The target was the copper resistance protein CopC from Sphingomonadaceae, possibly a single domain of it.

Target sequence: MGKVTTIKLQFSEKLIAATVRADLVMTGMPGMTDHPPMKIAIGSALGKDGKSMTLIPKRALAPGTYRVTWSAAGADTHRKGSDFAFTVK

Starting nanobody, numbered sequentially rather than by an antibody scheme: EVQLVESGGGLVQPGGSLRLSCAASGYTGDFYFMGWYRQAPGKGREFVAAILSGSVTAYADSVKGRFTISRDNSKNTVYLQMNSLRAEDTAVYYCAALPSGSTIRAYWGQGTQVTVSS

Predicted starting complex, target first:
């Protein structure tokens, strides 16, 4: 597959930009997927509608396993967040 | 073709120190990930430590505070300083590396033996 240079998140509701936090970690390499998380330097941008977020790694992601963790406040002012894992091939 | 060569293993008393080196040849570009794994007799290969091109490091809990990983990007070499060695650190230590860019696999060295015994 081609290079992974961005990660886009979609949300069902508008998020408050000043409250958005996101982290990307590498959790494994090909053949060895169980190592402690290693933080990947990223930039982030909230979409104009406040319902999407783009994570921009400083370098294209190498093959391996990764986890995104994010949190933000929505319109109801309650803080919410989640995480998910993905594989780059 | 990328070739990783480990060195610095040996026999050492408990409490002693060793410094492992892993030099890459056949590649002059940057490595996204360089790391150390180990395999003791009768066990699977386990993670020891890793370092990314941006200097972020990670360590297995069993070695934190005793081992330090570092790299010299000008030489495409990664090091593992092992202090306060214990018998349970006895293993073959393998270097692994992922070149930067769109590679589909890691490269592995052939391993260097570390034996800690009184």
């Amino acid at each position: 597959m081609g290079k992974v240079t961005t990660i886009k998140l979609q949300f069902s509701e508008k998020l408050i930009a000043a409250t958005v936090r996101a982290d990307l970690v590498m959790t494994g390499m090909p053949g060895m997927t169980d190592h402690p998380p290693m933080k990947i330097a990223i930039g982030s941008a909230l979409g104009k509608d406040g319902k999407s977020m783009t994570l921009i790694p400083k370098r294209a992601l190498a093959p391996g396993t990764y986890r995104v963790t994010w949190s933000a406040a929505g319109a109801d002012t309650h803080r919410k967040g989640s995480d998910f894992a993905f594989t780059v091939k | 073709e990328v070739q990783l060569v480990e060195s610095g293993g040996g026999l050492v008393q408990p409490g002693g120190s060793l410094r492992l080196s892993c030099a890459a040849s056949g590649y002059t570009g940057d490595f996204y990930f360089m790391g150390w794994y180990r395999q003791a007799p009768g066990k699977g290969r386990e993670f020891v430590a890793a370092i990314l091109s941006g200097s972020v490091t990670a360590y297995a809990d069993s070695v934190k505070g005793r081992f330090t990983i570092s790299r010299d990007n000008s030489k495409n070499t990664v090091y593992l300083q092992m202090n306060s060695l214990r018998a349970e650190d006895t293993a073959v230590y393998y270097c692994a590396a992922l070149p930067s860019g769109s590679t589909i696999r890691a490269y592995w060295g052939q391993g260097t033996q570390v034996t800690v015994s009184s």

All structures and binding effects here were computed, and none was measured.

## Trial 1: position 58

Ala58Val: a much worse binder, by prediction. The binder's Ala58, in CDR2, had rested against the target's loop residues Pro36 and Met38. The variant could not be placed reliably, so its contacts were unknown, but a branched side chain may have been too bulky there.

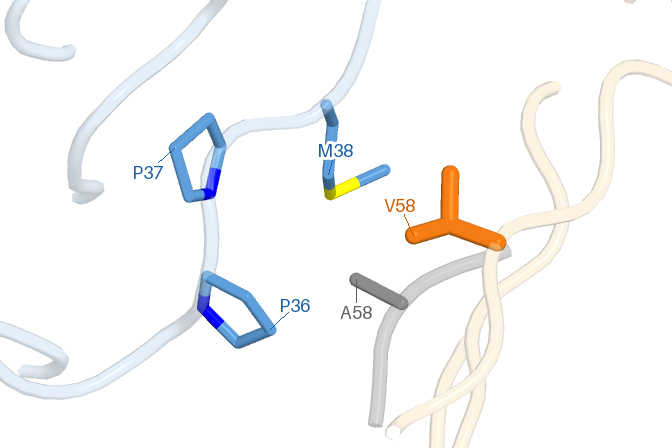
Ala58Val beside the target's Pro36, Pro37 and Met38, with the old side chain gray, the new one orange and target residues blue. Here and below, any dashes link polar atoms that lie close in one sampled model; the description keeps to bonds found in a majority of the models.

## Trial 2: position 103

The Thr103Trp variant was predicted to roughly keep the incumbent's affinity and was not adopted. Threonine and tryptophan alike only grazed the target's Pro63 from CDR3, so the large ring apparently found little surface to bury.

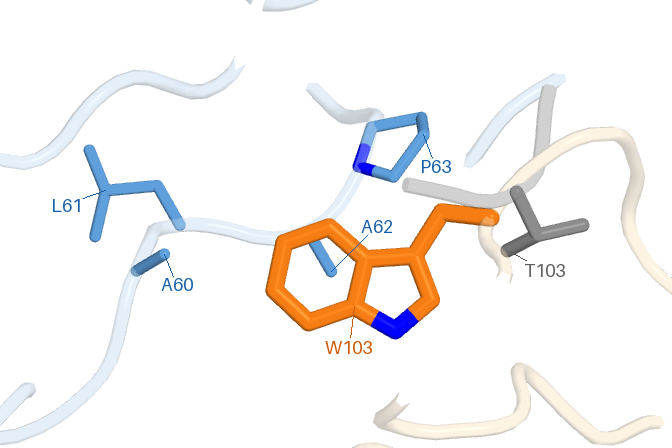
Thr103Trp with target residues Ala60 to Pro63.

## Trial 3: positions 96 and 104

For Ala96Trp + Ile104Trp, the computed verdict was detrimental. In CDR3, Ala96 had lain against the target's Met29, while Ile104 skimmed Pro63. No dependable pose emerged. Crowding near Met29 was plausible, but the two substitutions could not be judged separately.

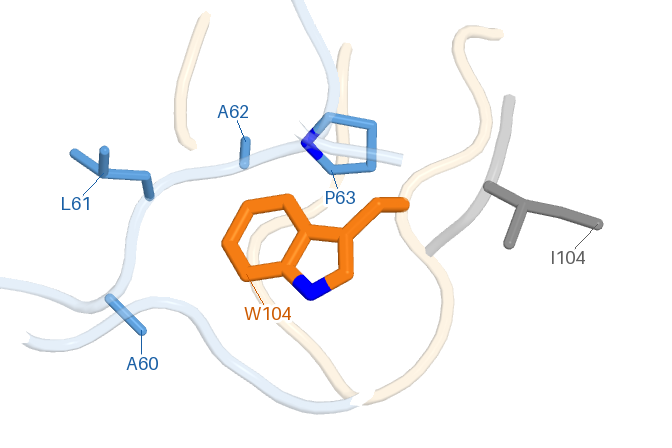
Ile104Trp, with the variant overlaid on the earlier design's pose, near target residues Ala60 to Pro63.

## Trial 4: positions 55 and 104

Ser55Gly + Ile104Arg: a much better predicted binder, which became the incumbent. Neither serine nor glycine at CDR2 position 55 held a steady target contact. Arg104 only brushed the target's Pro63, as isoleucine had, and the binder's Ala96 lost contact with Met29.

These contacts did not explain the gain. Glycine may have eased the CDR2 turn, or arginine may have suited a partly exposed site, but neither was tested alone.

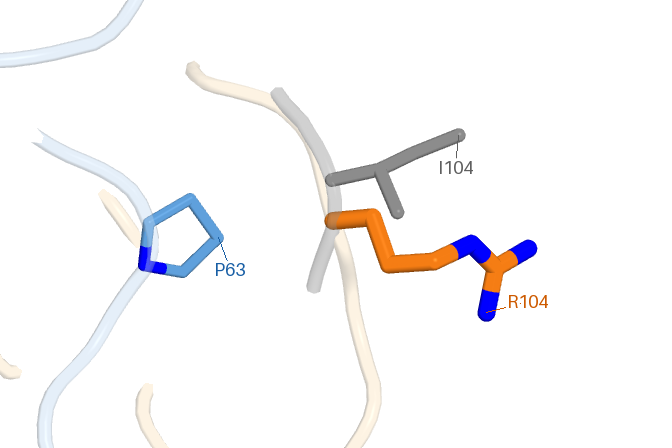
Ile104Arg next to the target's Pro63.

## Trial 5: position 102

The Ser102Lys variant was expected to bind about as well as the incumbent, which stayed. Neither side chain engaged the target steadily from this CDR3 position, so the added charge probably faced solvent.

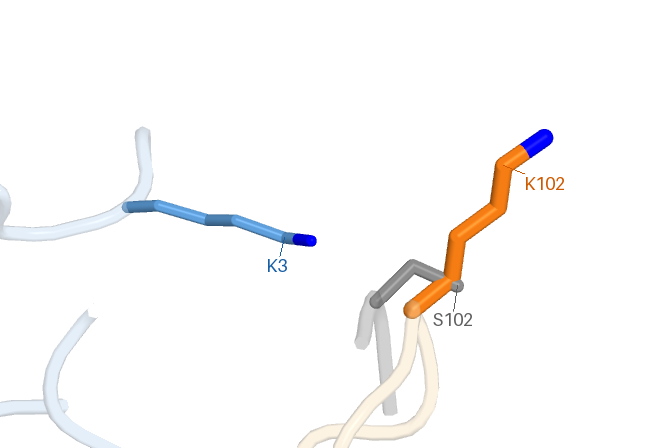
Ser102Lys and the target's Lys3.

## Trial 6: positions 32 and 101

Tyr32Asp + Gly101Ser was judged strongly detrimental to modelled binding. The binder's Tyr32, in CDR1, had covered the target's Met26, Leu61 and Ala62, whereas aspartate reached only Ala62. CDR3 position 101 had no lasting contact before or after. Putting a short, charged group on a nonpolar patch was the likelier cause, though the pair left that open.

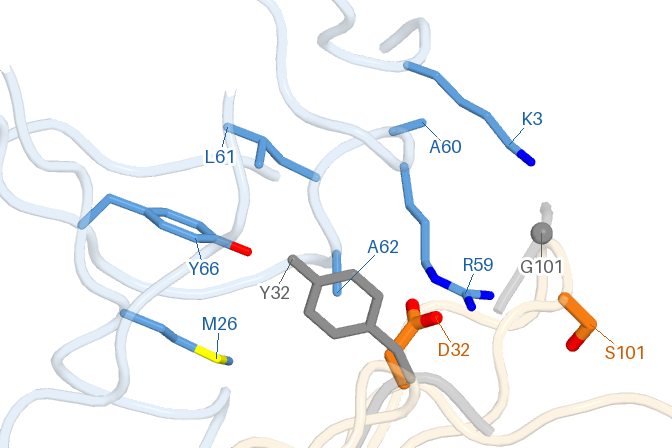
Tyr32Asp + Gly101Ser with target residues including Lys3, Met26, Leu61 and Ala62.

## Trial 7: positions 32 and 51

Tyr32Leu + Ile51Val: a far poorer binder in the prediction. Tyr32 had met the target's Met26, Leu61 and Ala62, and Ile51 in CDR2 had only a marginal contact with Met38. The variant's pose was too uncertain to read. Leucine may have lacked the ring's reach and flat face, although Val51 could also have contributed.

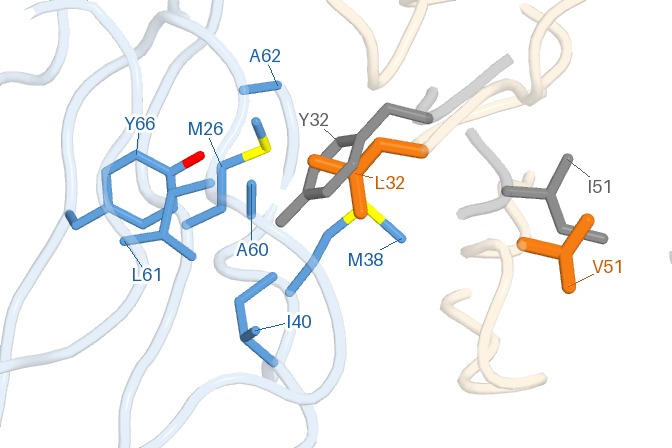
Tyr32Leu + Ile51Val with target residues including Met26, Met38, Leu61 and Ala62.

## Trial 8: position 58

The Ala58Met variant was predicted to lose much of its affinity. Alanine had sat against the target's Met38, and methionine gave no trustworthy pose. Both a branched and a flexible replacement had now fared badly, suggesting room for only a small side chain.

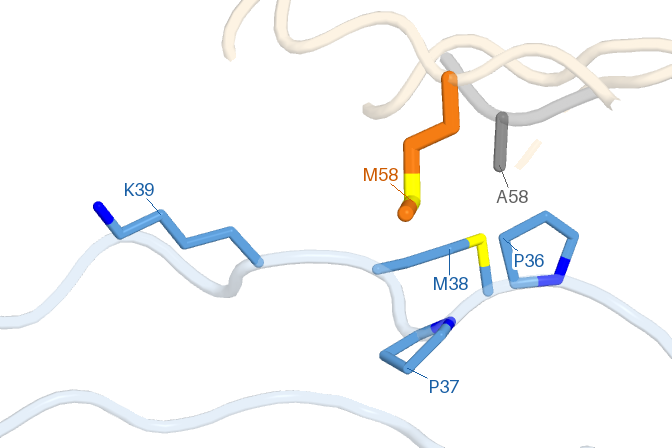
Ala58Met beside target residues Pro36 to Lys39.

## Trial 9: positions 104 and 105

For Arg104Ile + Arg105Gln, the predicted effect was severely detrimental. Arg104 had lightly touched the target's Pro63, and the restored isoleucine lay against Met1 instead. Position 105 made no stable contact as either residue. The result fitted a role for Arg104 in the gain of trial 4, but two CDR3 charges had been removed together, so it did not establish one.

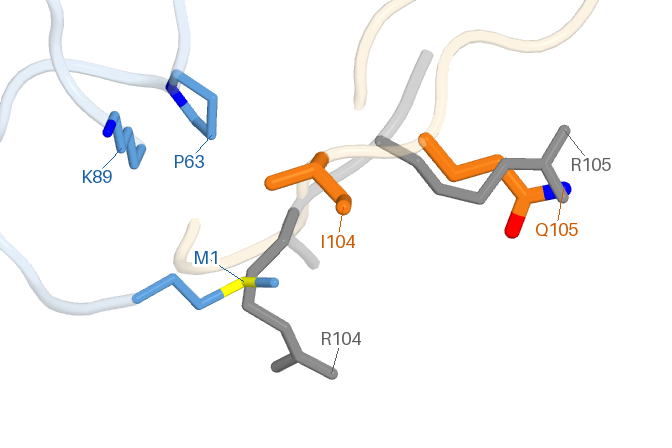
Arg104Ile + Arg105Gln with the target's Met1, Pro63 and Lys89.

## Trial 10: position 98

Leu98Val: a better binder by computation, and the new incumbent. In CDR3, leucine had contacted the target's Pro30, Ala62 and Pro63, while the shorter valine settled on Met29.

In this model the binder's Tyr32 also reached the target's Ile40, and Arg104 lay along Pro63 and Lys89, hydrogen bonding to the Lys89 backbone. The smaller residue may have let the surrounding loops seat more closely.

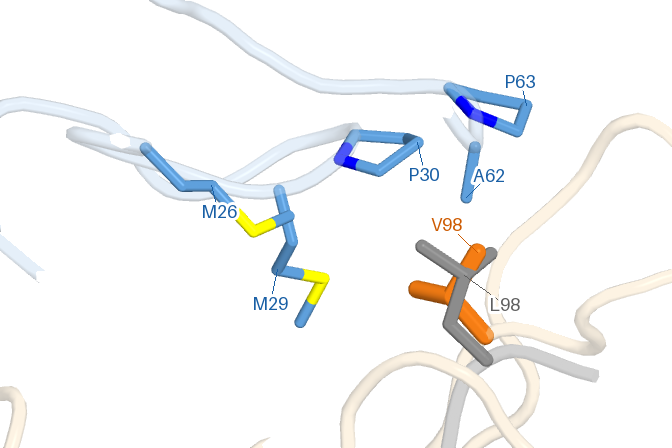
Leu98Val among the target's Met26, Met29, Pro30, Ala62 and Pro63.

## Trial 11: positions 32 and 33

The Tyr32Pro + Phe33Trp variant was expected to lose a great deal of affinity. Proline kept the target's Ala62 but gave up Met26, Ile40 and Leu61. Next to it in CDR1, tryptophan retained phenylalanine's contacts with Met26, Met29 and His35 but lost Met38.

The binder's Asp30 also lost its salt bridge to Arg59, and framework Tyr37 its packing and hydrogen bond with His35. Either substitution could have shifted the fit.

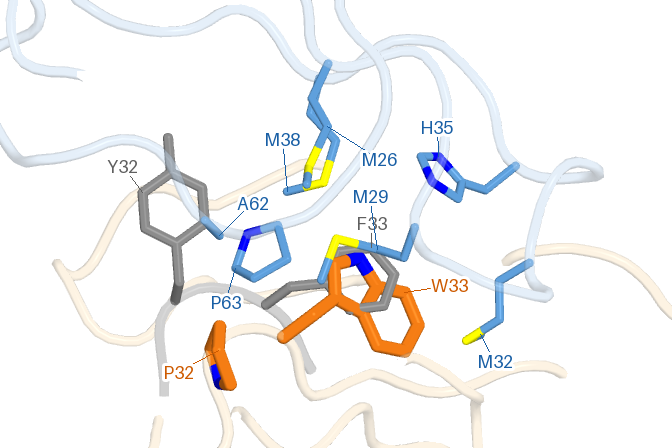
Tyr32Pro + Phe33Trp with target residues including Met26, Met29, His35, Met38 and Ala62.

## Trial 12: position 32

Tyr32Asp alone drew a strongly detrimental prediction. Of tyrosine's target partners, Met26, Ile40, Leu61 and Ala62, only the last remained. CDR3 contacts changed too: Ser100 traded its hydrogen bond with the target's Arg59 for a backbone one with Lys3, Arg104 bonded to the Leu61 backbone, Ala96 regained Met29, and Ala106 lost Pro30.

The new contacts evidently did not compensate. This trial isolated position 32 and pointed to the ring's nonpolar packing as an anchor.

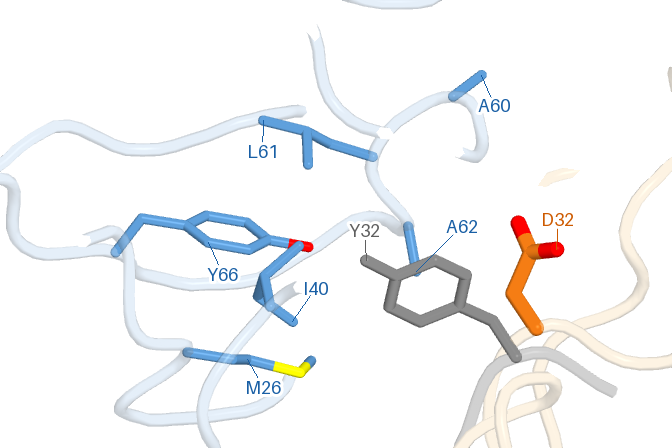
Tyr32Asp with target residues including Met26, Ile40, Leu61 and Ala62.

## Trial 13: positions 32 and 53

Tyr32Asn + Ser53Asn: a much weaker predicted binder. Asn32 touched only the target's Ala62. In CDR2, Asn53 leaned on Arg59 without serine's hydrogen bond. The binder's Asp30 and Ser100 also lost their bonds to Arg59, while Ala96 picked up Met29. Neutral asparagine shed the same packing as aspartate, suggesting that charge was not the whole problem, though Asn53 may have shared the cost.

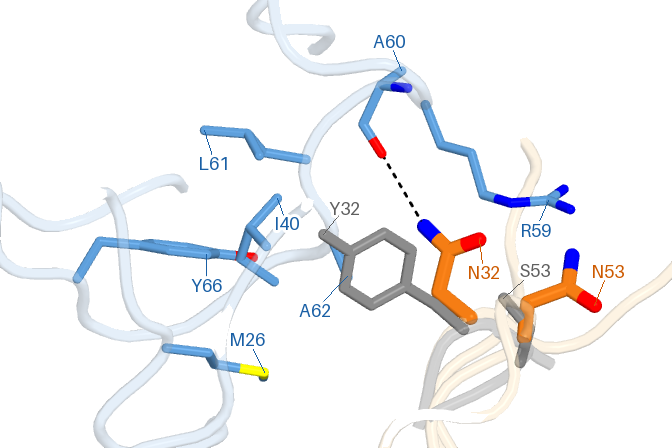
Tyr32Asn + Ser53Asn with target residues including Met26, Ile40, Arg59, Leu61 and Ala62.

## Trial 14: position 30

The Asp30Ser variant was predicted to leave affinity about unchanged and was not kept. The CDR1 salt bridge to the target's Arg59 gave way to a glancing contact. Exposed salt bridges often add little because water competes for both charges, which may have applied here.

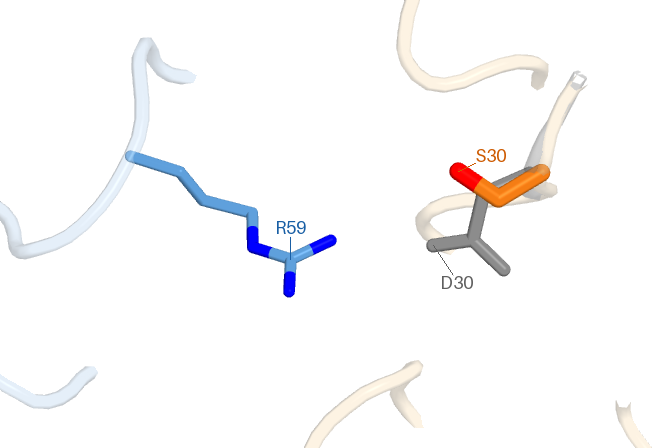
Asp30Ser facing the target's Arg59.

## Trial 15: positions 33 and 51

For Phe33Ile + Ile51Trp, the modelled verdict was heavily detrimental. Ile33 kept the target's Met26 and Met29 but missed His35 and Met38. Trp51 just grazed Met38, where isoleucine had made no steady contact. The binder's Leu52 gained Ile40, but Tyr37 lost its packing and hydrogen bond with His35, and Ala106 lost Met29. Phenylalanine's ring probably spanned this cluster better, though Trp51 could also have distorted CDR2.

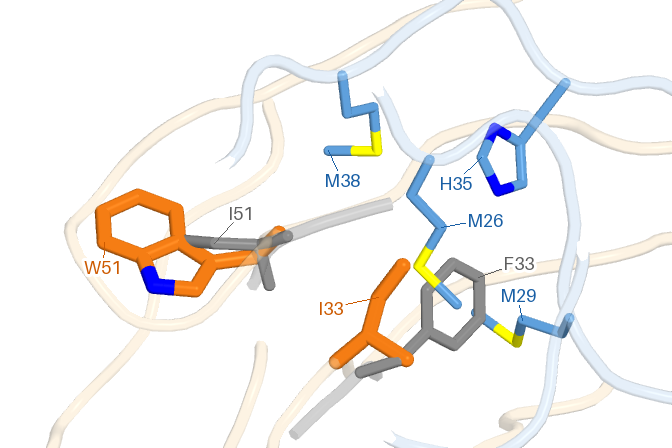
Phe33Ile + Ile51Trp with the target's Met26, Met29, His35 and Met38.

## Trial 16: position 56

Val56Leu: a far worse binder, as computed. Valine in CDR2 had pressed against the target's Met38, and the leucine variant could not be positioned with confidence. As at position 58, extra bulk may have crowded that methionine.

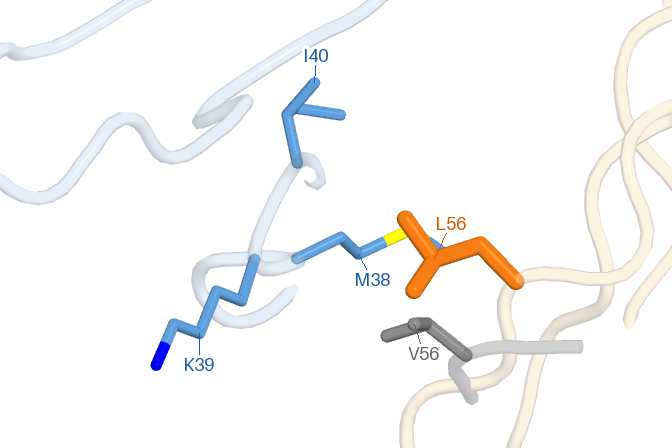
Val56Leu beside the target's Met38, Lys39 and Ile40.

## The final design

The best design was that of trial 10, carrying Ser55Gly + Leu98Val + Ile104Arg. It was predicted to bind far better than the start, with moderate confidence in the modelled interface.

Final sequence: EVQLVESGGGLVQPGGSLRLSCAASGYTGDFYFMGWYRQAPGKGREFVAAILSGGVTAYADSVKGRFTISRDNSKNTVYLQMNSLRAEDTAVYYCAAVPSGSTRRAYWGQGTQVTVSS

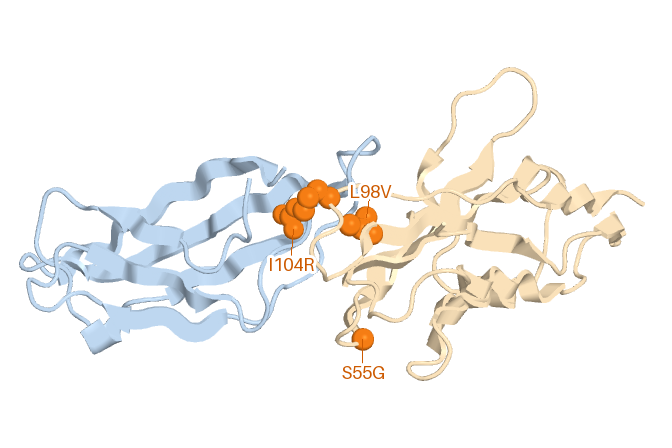
The final complex, with the target pale blue, the binder pale orange and side chains that differ from the start as orange spheres.

## What the predictions favored

The predictions favored close nonpolar packing on a methionine-rich surface. The binder's Tyr32 covered the target's Met26, Ile40, Leu61 and Ala62, and Phe33 spanned Met26, Met29, His35 and Met38. Every variant that replaced either ring fared much worse, although only Tyr32Asp was tested alone.

Around the target's Met38, compact side chains were preferred at binder positions 56 and 58, alongside Ala50 and Leu52. Near Met29, valine outdid leucine at position 98. Framework residues Tyr37, Arg45, Phe47 and Trp108, never varied, covered Met29, Met32, His35 and Pro36 between them.

At the polar edge, the binder's Ser53 and Ser100 hydrogen bonded to the target's Arg59, while the Asp30 salt bridge appeared dispensable. Gly55 and Arg104 were favored as a pair, and the larger residues tried at 102 and 103 added nothing. The main things to avoid were losing the CDR1 rings, adding bulk against Met38, and stripping both arginines from positions 104 and 105.